Computed mutations of a helical minibinder against an Hpt domain

The target is the Hpt domain-containing protein from Planobispora siamensis, and the chain used here has the sequence FQTSVSLCSRLSGICRAPHLLDPVIIEELRETGATFTDRILPRYLRTASQTAAAIRLAAARCDMAELARLAHTLRGSSGTLAGTVLSGTCADLEQAANDGDRVAAAALAIAVEQQTYATCQALRATFTPSTG
The starting design, a minibinder of 79 residues, has the sequence MASRRELERRFRRYARLARRALEQLRQMKEDGASRSALEAYYDFFEEILAGFREEFPDQPERVERISRRLQRAADRVMA

Folding the sequences together gives this model.
């Protein structure tokens, strides 16, 4: 039977799954130095948020070519920074857009926006010192 | 000497990040990414190289040799 935590993650999106980030890549990123946390990561967080917003607008307009382009952009940078679940969902979105599957593309655009938020929060939690 | 080993590990890890970024750019080209998607990722790649120079200011010749090699390869992808 389903556990409360697993069901909550799938039904509401309130709970975050720790598997959003590839742990092998995360450990490599931890040892790159302060420039990663002070320069590379903030740029990704800003750009990913902007791209996810553009994805929702493109989906609302049924602009499949733009949707595929934006999905590919987010897919690349997210994969580089250990966001492999988001990168995979972006690949699915890109495929749905290229196939002209408007229903799948609309659903995947919503999933991408939700996963972008969650991935960014996971990256912040991973690389930002606790306020403690 | 422990700090030298740590510095060398960080250098190798950053260089690996930069190489993975180049390989991602190549993969995007092979996957048929649009010109604008390639350009957006190339800007991210360039930011990684700028960070490489910033992180290791005491090894400028080594950083520059690696960065120029990676930059030339990325420019070939964009050509």
């Amino acid at each position: 039977f389903q556990t409360s935590v697993s069901l909550c993650s799938r039904l509401s999106g309130i709970c975050r799954a720790p598997h959003l980030l590839d742990p092998v890549i995360i450990e490599e990123l931890r040892e790159t130095g302060a420039t990663f946390t002070d320069r590379i990561l903030p740029r990704y967080l800003r750009t990913a948020s902007q791209t996810a917003a553009a994805i929702r607008l493109a989906a609302a307009r049924c602009d499949m070519a733009e949707l595929a382009r934006l999905a590919h952009t987010l897919r690349g940078s997210s994969g580089t920074l250990a966001g492999t679940v988001l990168s995979g969902t972006c690949a699915d979105l890109e495929q749905a857009a290229n196939d002209g599957d408007r229903v799948a593309a609309a659903a995947l655009a919503i999933a991408v926006e939700q996963q972008t938020y969650a991935t960014c929060q996971a990256l912040r939690a991973t690389f930002t010192p606790s306020t403690g | 000497m422990a700090s030298r080993r740590e510095l060398e590990r960080r250098f190798r890890r950053y260089a690996r990040l930069a190489r993975r970024a180049l390989e991602q750019l190549r993969q995007m080209k092979e996957d048929g990414a649009s010109r604008s998607a390639l350009e957006a990722y190339y800007d991210f790649f360039e930011e990684i190289l700028a960070g490489f120079r910033e992180e290791f200011p005491d090894q400028p010749e080594r950083v520059e040799r690696i960065s120029r090699r990676l930059q030339r390869a990325a420019d070939r992808v964009m050509a």
All structures here are computed models, and every effect on binding is likewise a computed estimate, not a measurement.

The first mutant combines p.Tyr14Leu, p.Met28Thr and p.Phe44Asp. In binder helix 1, Tyr14 lies against target Thr32 and Met28 against target His72. In helix 2, Phe44 fills a patch formed by target Ile40, Ser77, Thr80 and Leu81. For this triple variant, the predicted binding affinity declines sharply. The model no longer places the binder with confidence, so no new contacts can be read. A likely contributor is the charge of Asp44, which suits the greasy side chains of Ile40 and Leu81 poorly.

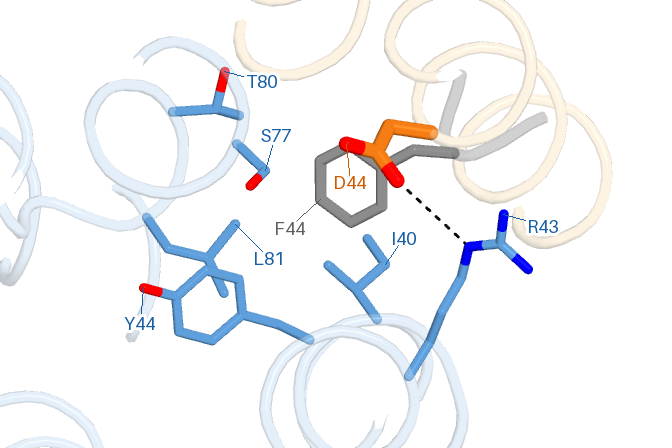
Close-up of p.Phe44Asp, with the old side chain in gray, the new one in orange and target residues Ile40, Arg43, Tyr44, Ser77, Thr80 and Leu81 in blue. Throughout, dashed lines are the polar contacts of just the one model drawn; a bond that most other predictions lack is treated as absent in the text.

The next mutant carries p.Leu17Tyr, p.Arg20Phe and p.Glu47Trp. Leu17, in helix 1, rests on target Leu29. Arg20, one turn further on, forms a salt bridge with target Glu28 and a hydrogen bond to the backbone of Thr80. Glu47, in helix 2, pairs with target Arg39 and also touches Ile40 and Arg43. If these three mutations are made, the binder is predicted to bind the target far worse. The placement is again uncertain. Two charged residues give way to aromatic ones, which probably costs the pairing with Glu28 and Arg39.

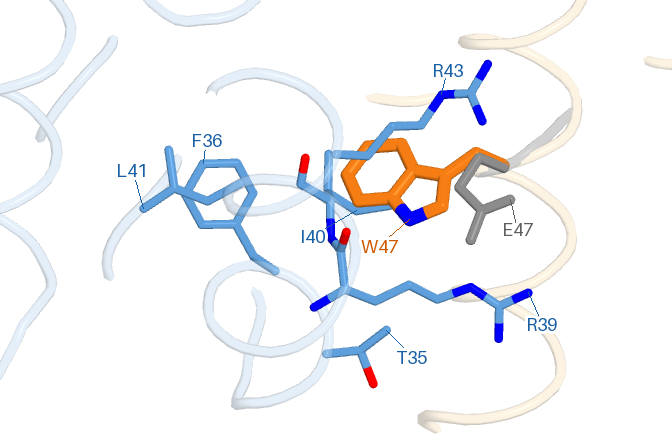
Close-up of p.Glu47Trp, laid onto the earlier design's pose, with target residues Thr35, Phe36, Arg39, Ile40, Leu41 and Arg43.

The third mutant joins p.Arg20Tyr and p.Met28Arg in helix 1 to p.Glu54Lys in helix 2. Arg20 and Met28 hold the contacts already described, to Glu28 and Thr80 and to His72, while Glu54 forms a salt bridge with target Arg39. Taken together, these mutations may well leave a binder that holds the target far less tightly than the running best, by prediction. No reliable pose emerges. Lys54 would set positive charge near Arg39, a plausible source of repulsion, and Tyr20 cannot replace the positive charge facing Glu28.

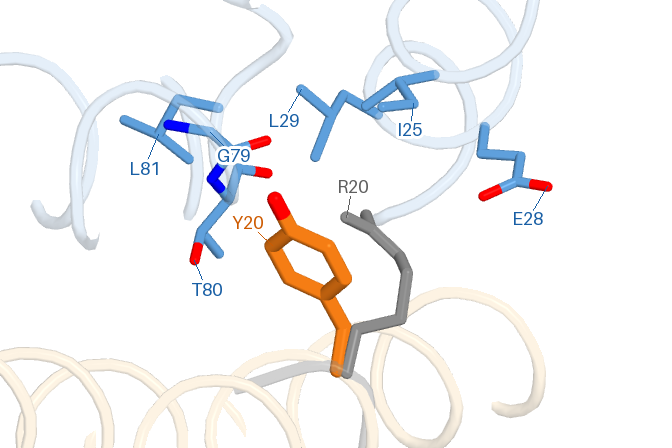
Close-up of p.Arg20Tyr, laid onto the earlier design's pose, with target residues Ile25, Glu28, Leu29, Gly79, Thr80 and Leu81.

Another mutant changes helix 2 alone, with p.Asp43Tyr, p.Phe44Ile and p.Glu55Thr. Asp43 makes only slight contact with target Arg43, and Phe44 sits in its patch around Ile40 and Leu81. Glu55 reaches target Gly33 and Thr35 and forms hydrogen bonds to the backbone of Ala34 and Thr35 and to the Thr35 side chain. When the three are introduced into the running best, predicted binding is greatly weakened. The model gives no dependable interface. Ile44 is greasy but smaller than Phe and not aromatic, so it may fill the patch less well, though the three effects cannot be separated.

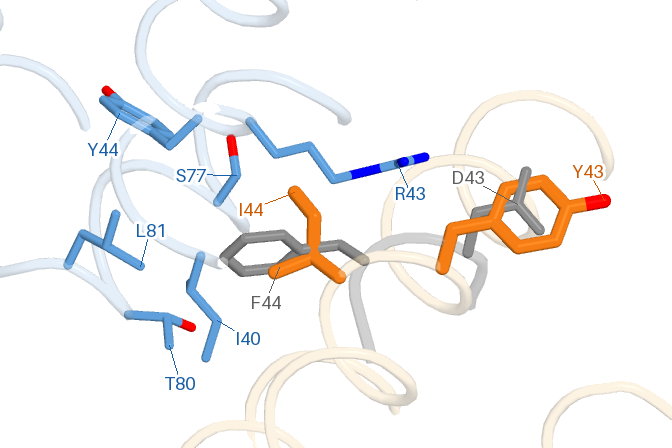
Close-up of p.Phe44Ile and p.Asp43Tyr, with target residues Ile40, Arg43, Tyr44, Ser77, Thr80 and Leu81.

The fifth mutant pairs p.Ser36Gly with p.Phe44Thr, both in helix 2. Ser36 forms a hydrogen bond to target Arg69, and Phe44 occupies the same patch as before. The predicted outcome of this pair for engagement of the target is a large loss. The pose is not trustworthy. Gly36 has no side chain with which to bond Arg69, and Thr44 is a small, partly polar substitute for an aromatic ring; either change could contribute.

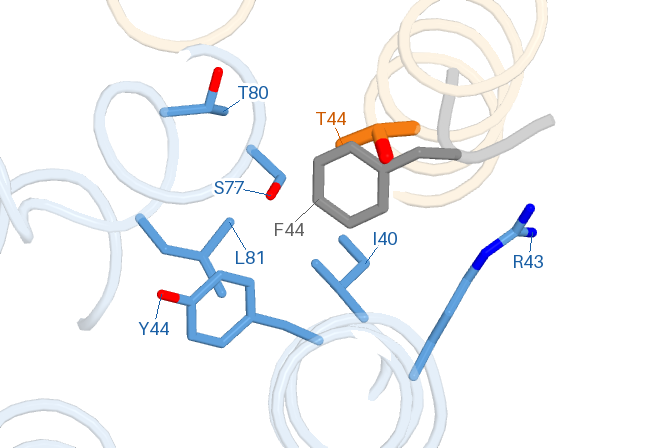
Close-up of p.Phe44Thr, with target residues Ile40, Arg43, Tyr44, Ser77, Thr80 and Leu81.

Next come p.Arg20Met in helix 1 and p.Ser34Arg in the loop between the helices. Arg20 still pairs with target Glu28 and bonds to the Thr80 backbone, and Ser34 lies against target Arg69. For the double variant, the predicted binding affinity declines by a wide margin. No confident placement is found. Met20 is uncharged, and Arg34 brings a positive charge towards Arg69, so an electrostatic penalty is likely at one site or both.

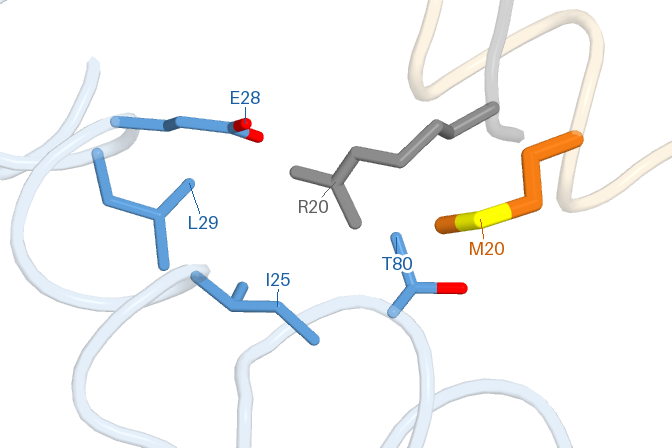
Close-up of p.Arg20Met, laid onto the earlier design's pose, with target residues Ile25, Glu28, Leu29 and Thr80.

The seventh mutant holds p.Arg13His and p.Met28Thr, both in helix 1. Arg13 touches target Glu28 and Glu31 and forms a salt bridge with Glu31, while Met28 covers His72. If both mutations are made, the binder is predicted to bind the target much worse. Here the pose survives. His13 touches Glu28, Glu31 and Thr32 but the salt bridge is gone, and Thr28 still meets His72. Arg20 also loses its bond to the Thr80 backbone. The weaker charge pairing probably matters, but the contacts hardly account for so large a drop.

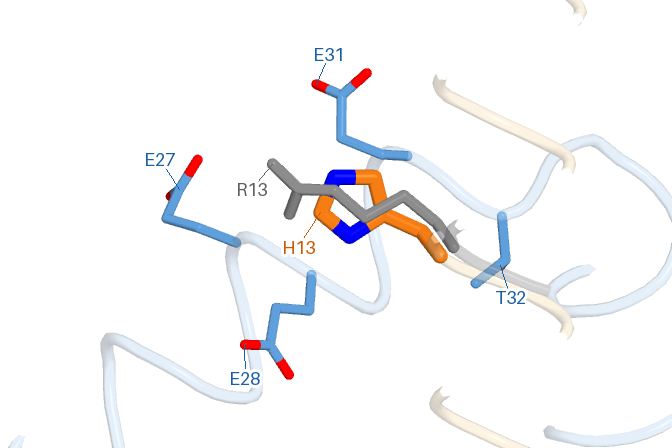
Close-up of p.Arg13His, with target residues Glu27, Glu28, Glu31 and Thr32.

The following mutant brings together p.Arg16Lys, p.Gln24Leu and p.Phe44Trp. In helix 1, Arg16 makes only marginal contact with target Glu28, and Gln24 sits on Gly76; Phe44 remains in its patch. Taken as a set, these changes may well give a binder that is predicted to hold the target far less tightly than the running best. The interface is not confidently modelled. Trp44 keeps the aromatic character but is larger than Phe, so crowding is possible, though its share of the loss is unknown.

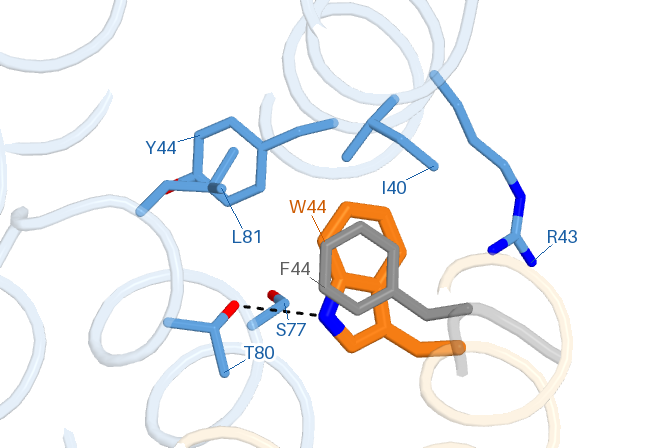
Close-up of p.Phe44Trp, with target residues Ile40, Arg43, Tyr44, Ser77, Thr80 and Leu81.

The ninth mutant has p.Ser36Gln and p.Tyr41Gln in helix 2. Ser36 bonds to target Arg69. Tyr41 lies over Gly76 and Ser77 and forms a hydrogen bond to Thr80. When the pair is introduced into the running best, predicted binding is improved, and both mutations are carried forward. Gln41 keeps the contact with Gly76 and the bond to Thr80, and adds one to the Ser77 backbone. Gln36 only grazes Arg69. In helix 1, Gln24 now also reaches Gly79 and Thr80, and Arg20 touches Thr80 but loses its backbone bond there. The extra polar contact of Gln41 is a reasonable explanation, but the pair is not tested separately.

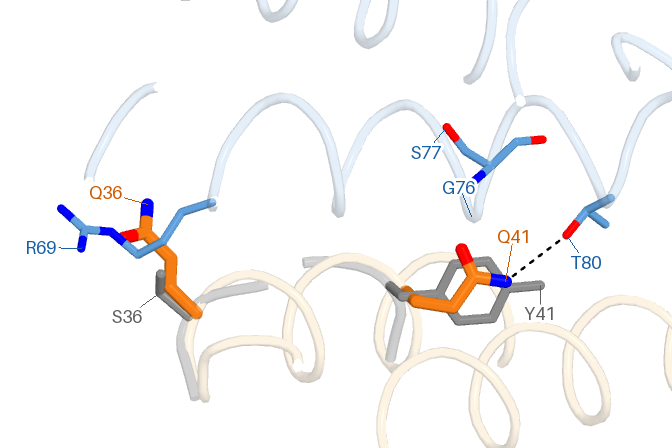
Close-up of p.Tyr41Gln and p.Ser36Gln, with target residues Arg69, Gly76, Ser77 and Thr80.

On this new running best, the next mutant sets p.Arg13Leu in helix 1 beside p.Glu55Ile in helix 2. Arg13 now bonds to the backbone of target Glu27 and touches Glu28 and Glu31, and Glu55 keeps its bonds to Ala34 and Thr35. The predicted outcome for engagement of the target is a large loss. Leu13 still touches both glutamates, but Ile55 retains only contact with Thr35. Neither greasy side chain can form the lost hydrogen bonds, which probably explains part of the decline.

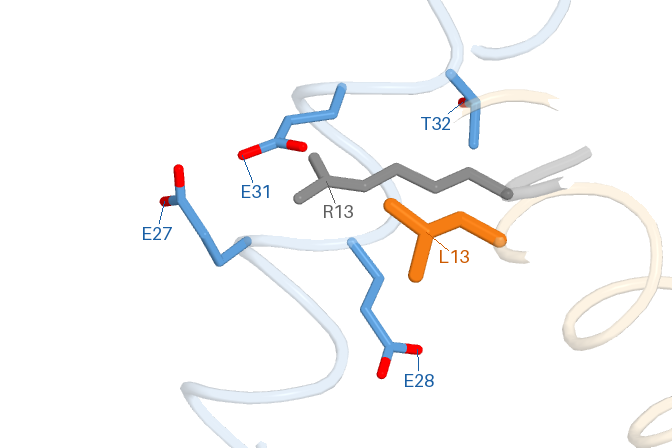
Close-up of p.Arg13Leu, with target residues Glu27, Glu28, Glu31 and Thr32.

Another mutant combines p.Arg13Gly with p.Ala50Arg and p.Glu55Asp in helix 2. Arg13 and Glu55 have the roles just given, and Ala50 lies at the margin of target Arg39. For this triple variant, the predicted binding affinity declines strongly. Gly13 scarcely meets the target, and Arg50 comes close to Arg43, which has the same charge. Asp55 keeps its bonds to Thr35 but loses the one to the Ala34 backbone, perhaps because its side chain is shorter.

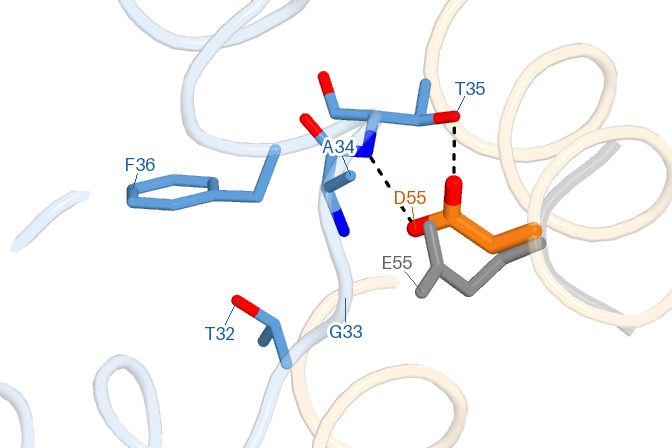
Close-up of p.Glu55Asp, with target residues Thr32, Gly33, Ala34, Thr35 and Phe36.

The twelfth mutant carries p.Met28Tyr in helix 1 and p.Ala37Glu in helix 2. Met28 rests on target His72, and Ala37 lies at the edge of Arg69, His72 and Thr73. If both are made, the binder is predicted to bind the target far worse. Yet Tyr28 gains hydrogen bonds to the backbone of His72, Thr73 and Gly76, and Glu37 touches Arg69 and His72. Elsewhere, Gln24 loses Gly79 and Thr80, and Gln41 loses its bond to Thr80. The larger side chains may disturb these neighbors, but the contacts do not settle the matter.

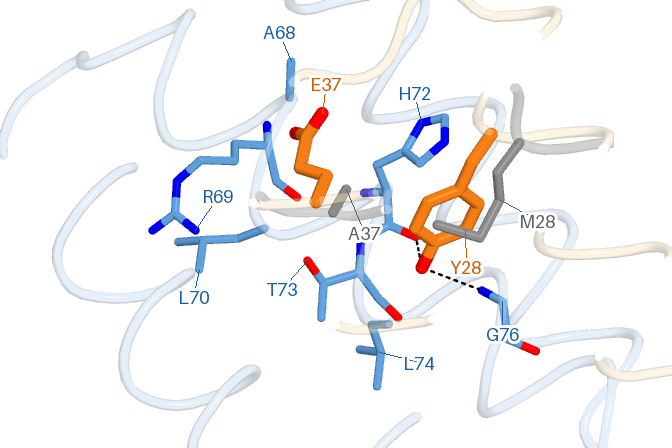
Close-up of p.Met28Tyr and p.Ala37Glu, with target residues Ala68, Arg69, Leu70, His72, Thr73, Leu74 and Gly76.

The next mutant includes p.Ser34Asp in the loop, with p.Ile48Phe and p.Gly51Tyr in helix 2. Ser34 touches target Arg69, Ile48 touches Ile40, and Gly51 lies close to Thr35 and Arg39. Taken together, these mutations may well make the predicted binding far less tight than that of the running best. No confident pose is available. Tyr51 puts a bulky ring where there was no side chain, so crowding is a plausible cause.

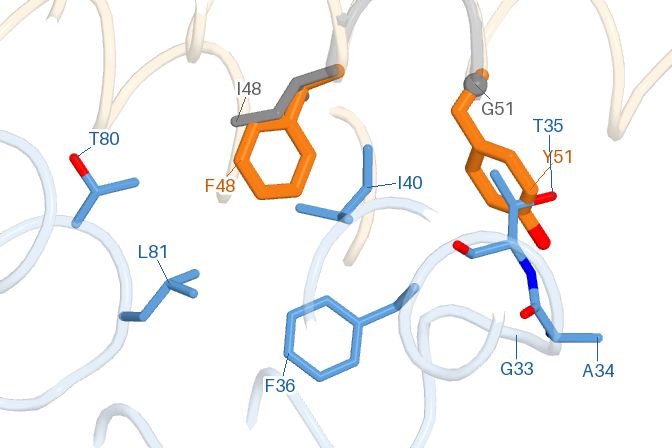
Close-up of p.Ile48Phe and p.Gly51Tyr, laid onto the earlier design's pose, with target residues Gly33, Ala34, Thr35, Phe36, Ile40, Thr80 and Leu81.

A further mutant has p.Asp31Glu in helix 1, p.Ala33Phe in the loop and p.Ile48Leu in helix 2. Asp31 forms a salt bridge with target Arg75, Ala33 touches His72, and Ile48 touches Ile40. When all three are introduced into the running best, predicted binding is severely weakened. Glu31 keeps the salt bridge and Leu48 keeps Ile40, while Phe33 spreads over His72, Arg75 and Glu94. Met28 loses His72, and Phe44 loses Arg43. The bulk of Phe33 may displace Met28, although this remains an inference.

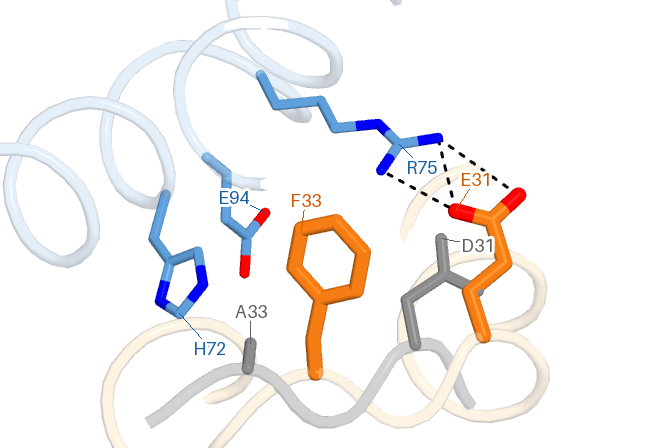
Close-up of p.Ala33Phe and p.Asp31Glu, with target residues His72, Arg75 and Glu94.

The fifteenth mutant changes helix 2 with p.Gln36Asp, p.Ala37Val and p.Glu55Phe. Gln36 and Ala37 make only light contact, the former with target Arg69 and the latter with Arg69, His72 and Thr73. Glu55 holds its hydrogen bonds to Ala34 and Thr35. The predicted outcome for engagement of the target is a large loss, and the pose is unreliable. Phe55 cannot form the side-chain hydrogen bonds of Glu55, a probable part of the cost.

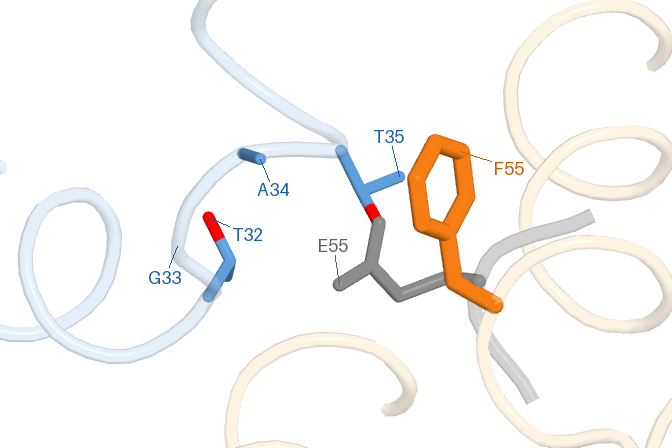
Close-up of p.Glu55Phe, with target residues Thr32, Gly33, Ala34 and Thr35.

Next, p.Arg13Gln and p.Arg20Glu in helix 1 are combined with p.Glu55Gln in helix 2. Arg13 bonds to the Glu27 backbone, Arg20 pairs with target Glu28 and touches Ile25 and Thr80, and Glu55 is unchanged in its role. For this variant, the predicted binding affinity declines greatly. Gln13 still touches Glu28 and Glu31 but loses its bond, and Gln55 loses only the bond to the Ala34 backbone. Glu20 keeps Thr80 alone, and its negative charge is probably unwelcome near Glu28.

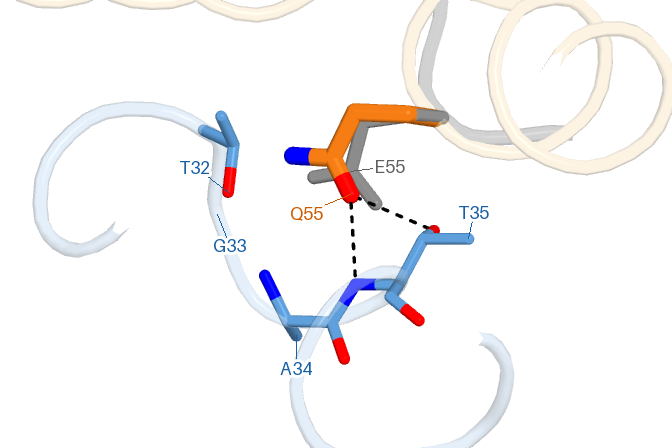
Close-up of p.Glu55Gln, with target residues Thr32, Gly33, Ala34 and Thr35.

The seventeenth mutant joins p.Arg13Asn and p.Met28Leu in helix 1 to p.Glu47Asp in helix 2. Arg13 bonds to the Glu27 backbone and touches Glu28 and Glu31, Met28 covers His72, and Glu47 pairs with Arg39 while touching Arg43. If these mutations are made, the binder is predicted to bind the target better, and all three are carried forward. Asn13 bonds to the backbone of Glu28 and Glu31, Leu28 keeps His72, and Asp47 forms salt bridges with both Arg39 and Arg43. Tyr14 and the backbone of Gly51 each gain a hydrogen bond to Thr35. The added polar and charged contacts plausibly explain the gain, which cannot be assigned to one mutation.

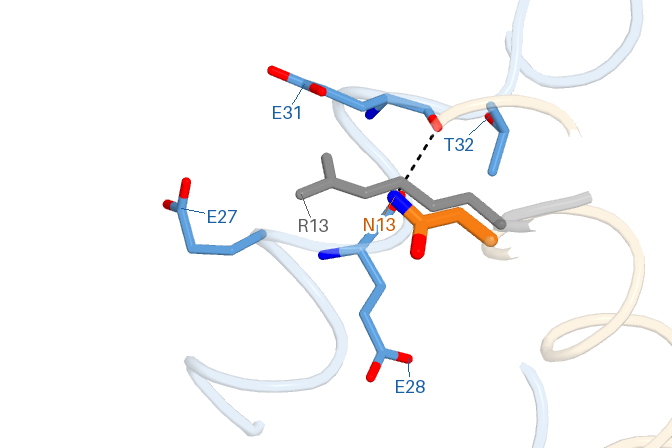
Close-up of p.Arg13Asn, with target residues Glu27, Glu28, Glu31 and Thr32.

This mutant is the overall best. It carries p.Arg13Asn, p.Met28Leu, p.Ser36Gln, p.Tyr41Gln and p.Glu47Asp, is predicted to bind far better than the starting design, and has the sequence MASRRELERRFRNYARLARRALEQLRQLKEDGASRQALEAQYDFFEDILAGFREEFPDQPERVERISRRLQRAADRVMA

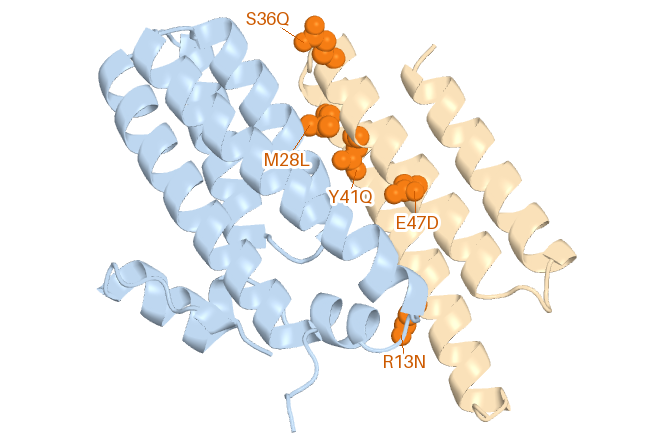
The whole final complex, with the target in pale blue, the binder in pale orange and the side chains that differ from the start as orange spheres.

The predictions favor a binder that matches a target surface of mixed character. Position 44 should stay Phe, set against Ile40 and Leu81: Asp, Ile, Thr and Trp all occur only in mutants that lose heavily. Position 20 favors Arg, facing Glu28, since Phe, Tyr, Met and Glu fare no better. Position 55 favors Glu, whose hydrogen bonds reach Ala34 and Thr35; even Asp and Gln appear only in losing mutants. Acidic residues also suit positions 47 and 54, near Arg39, and position 31, near Arg75. Position 13 favors a polar side chain that bonds to the backbone around Glu28 and Glu31, as Asn does, though His and Gln show that polarity alone is not enough. At position 28 a compact greasy residue such as Leu is favored over Thr, Arg or Tyr, and at position 41 Gln serves well beside Ser77 and Thr80. What to avoid is positive charge near Arg39, Arg43 and Arg69, negative charge near Glu28, and added bulk at positions 33 and 51. Because every mutant combines several mutations, each of these preferences remains a computed tendency and not an isolated effect.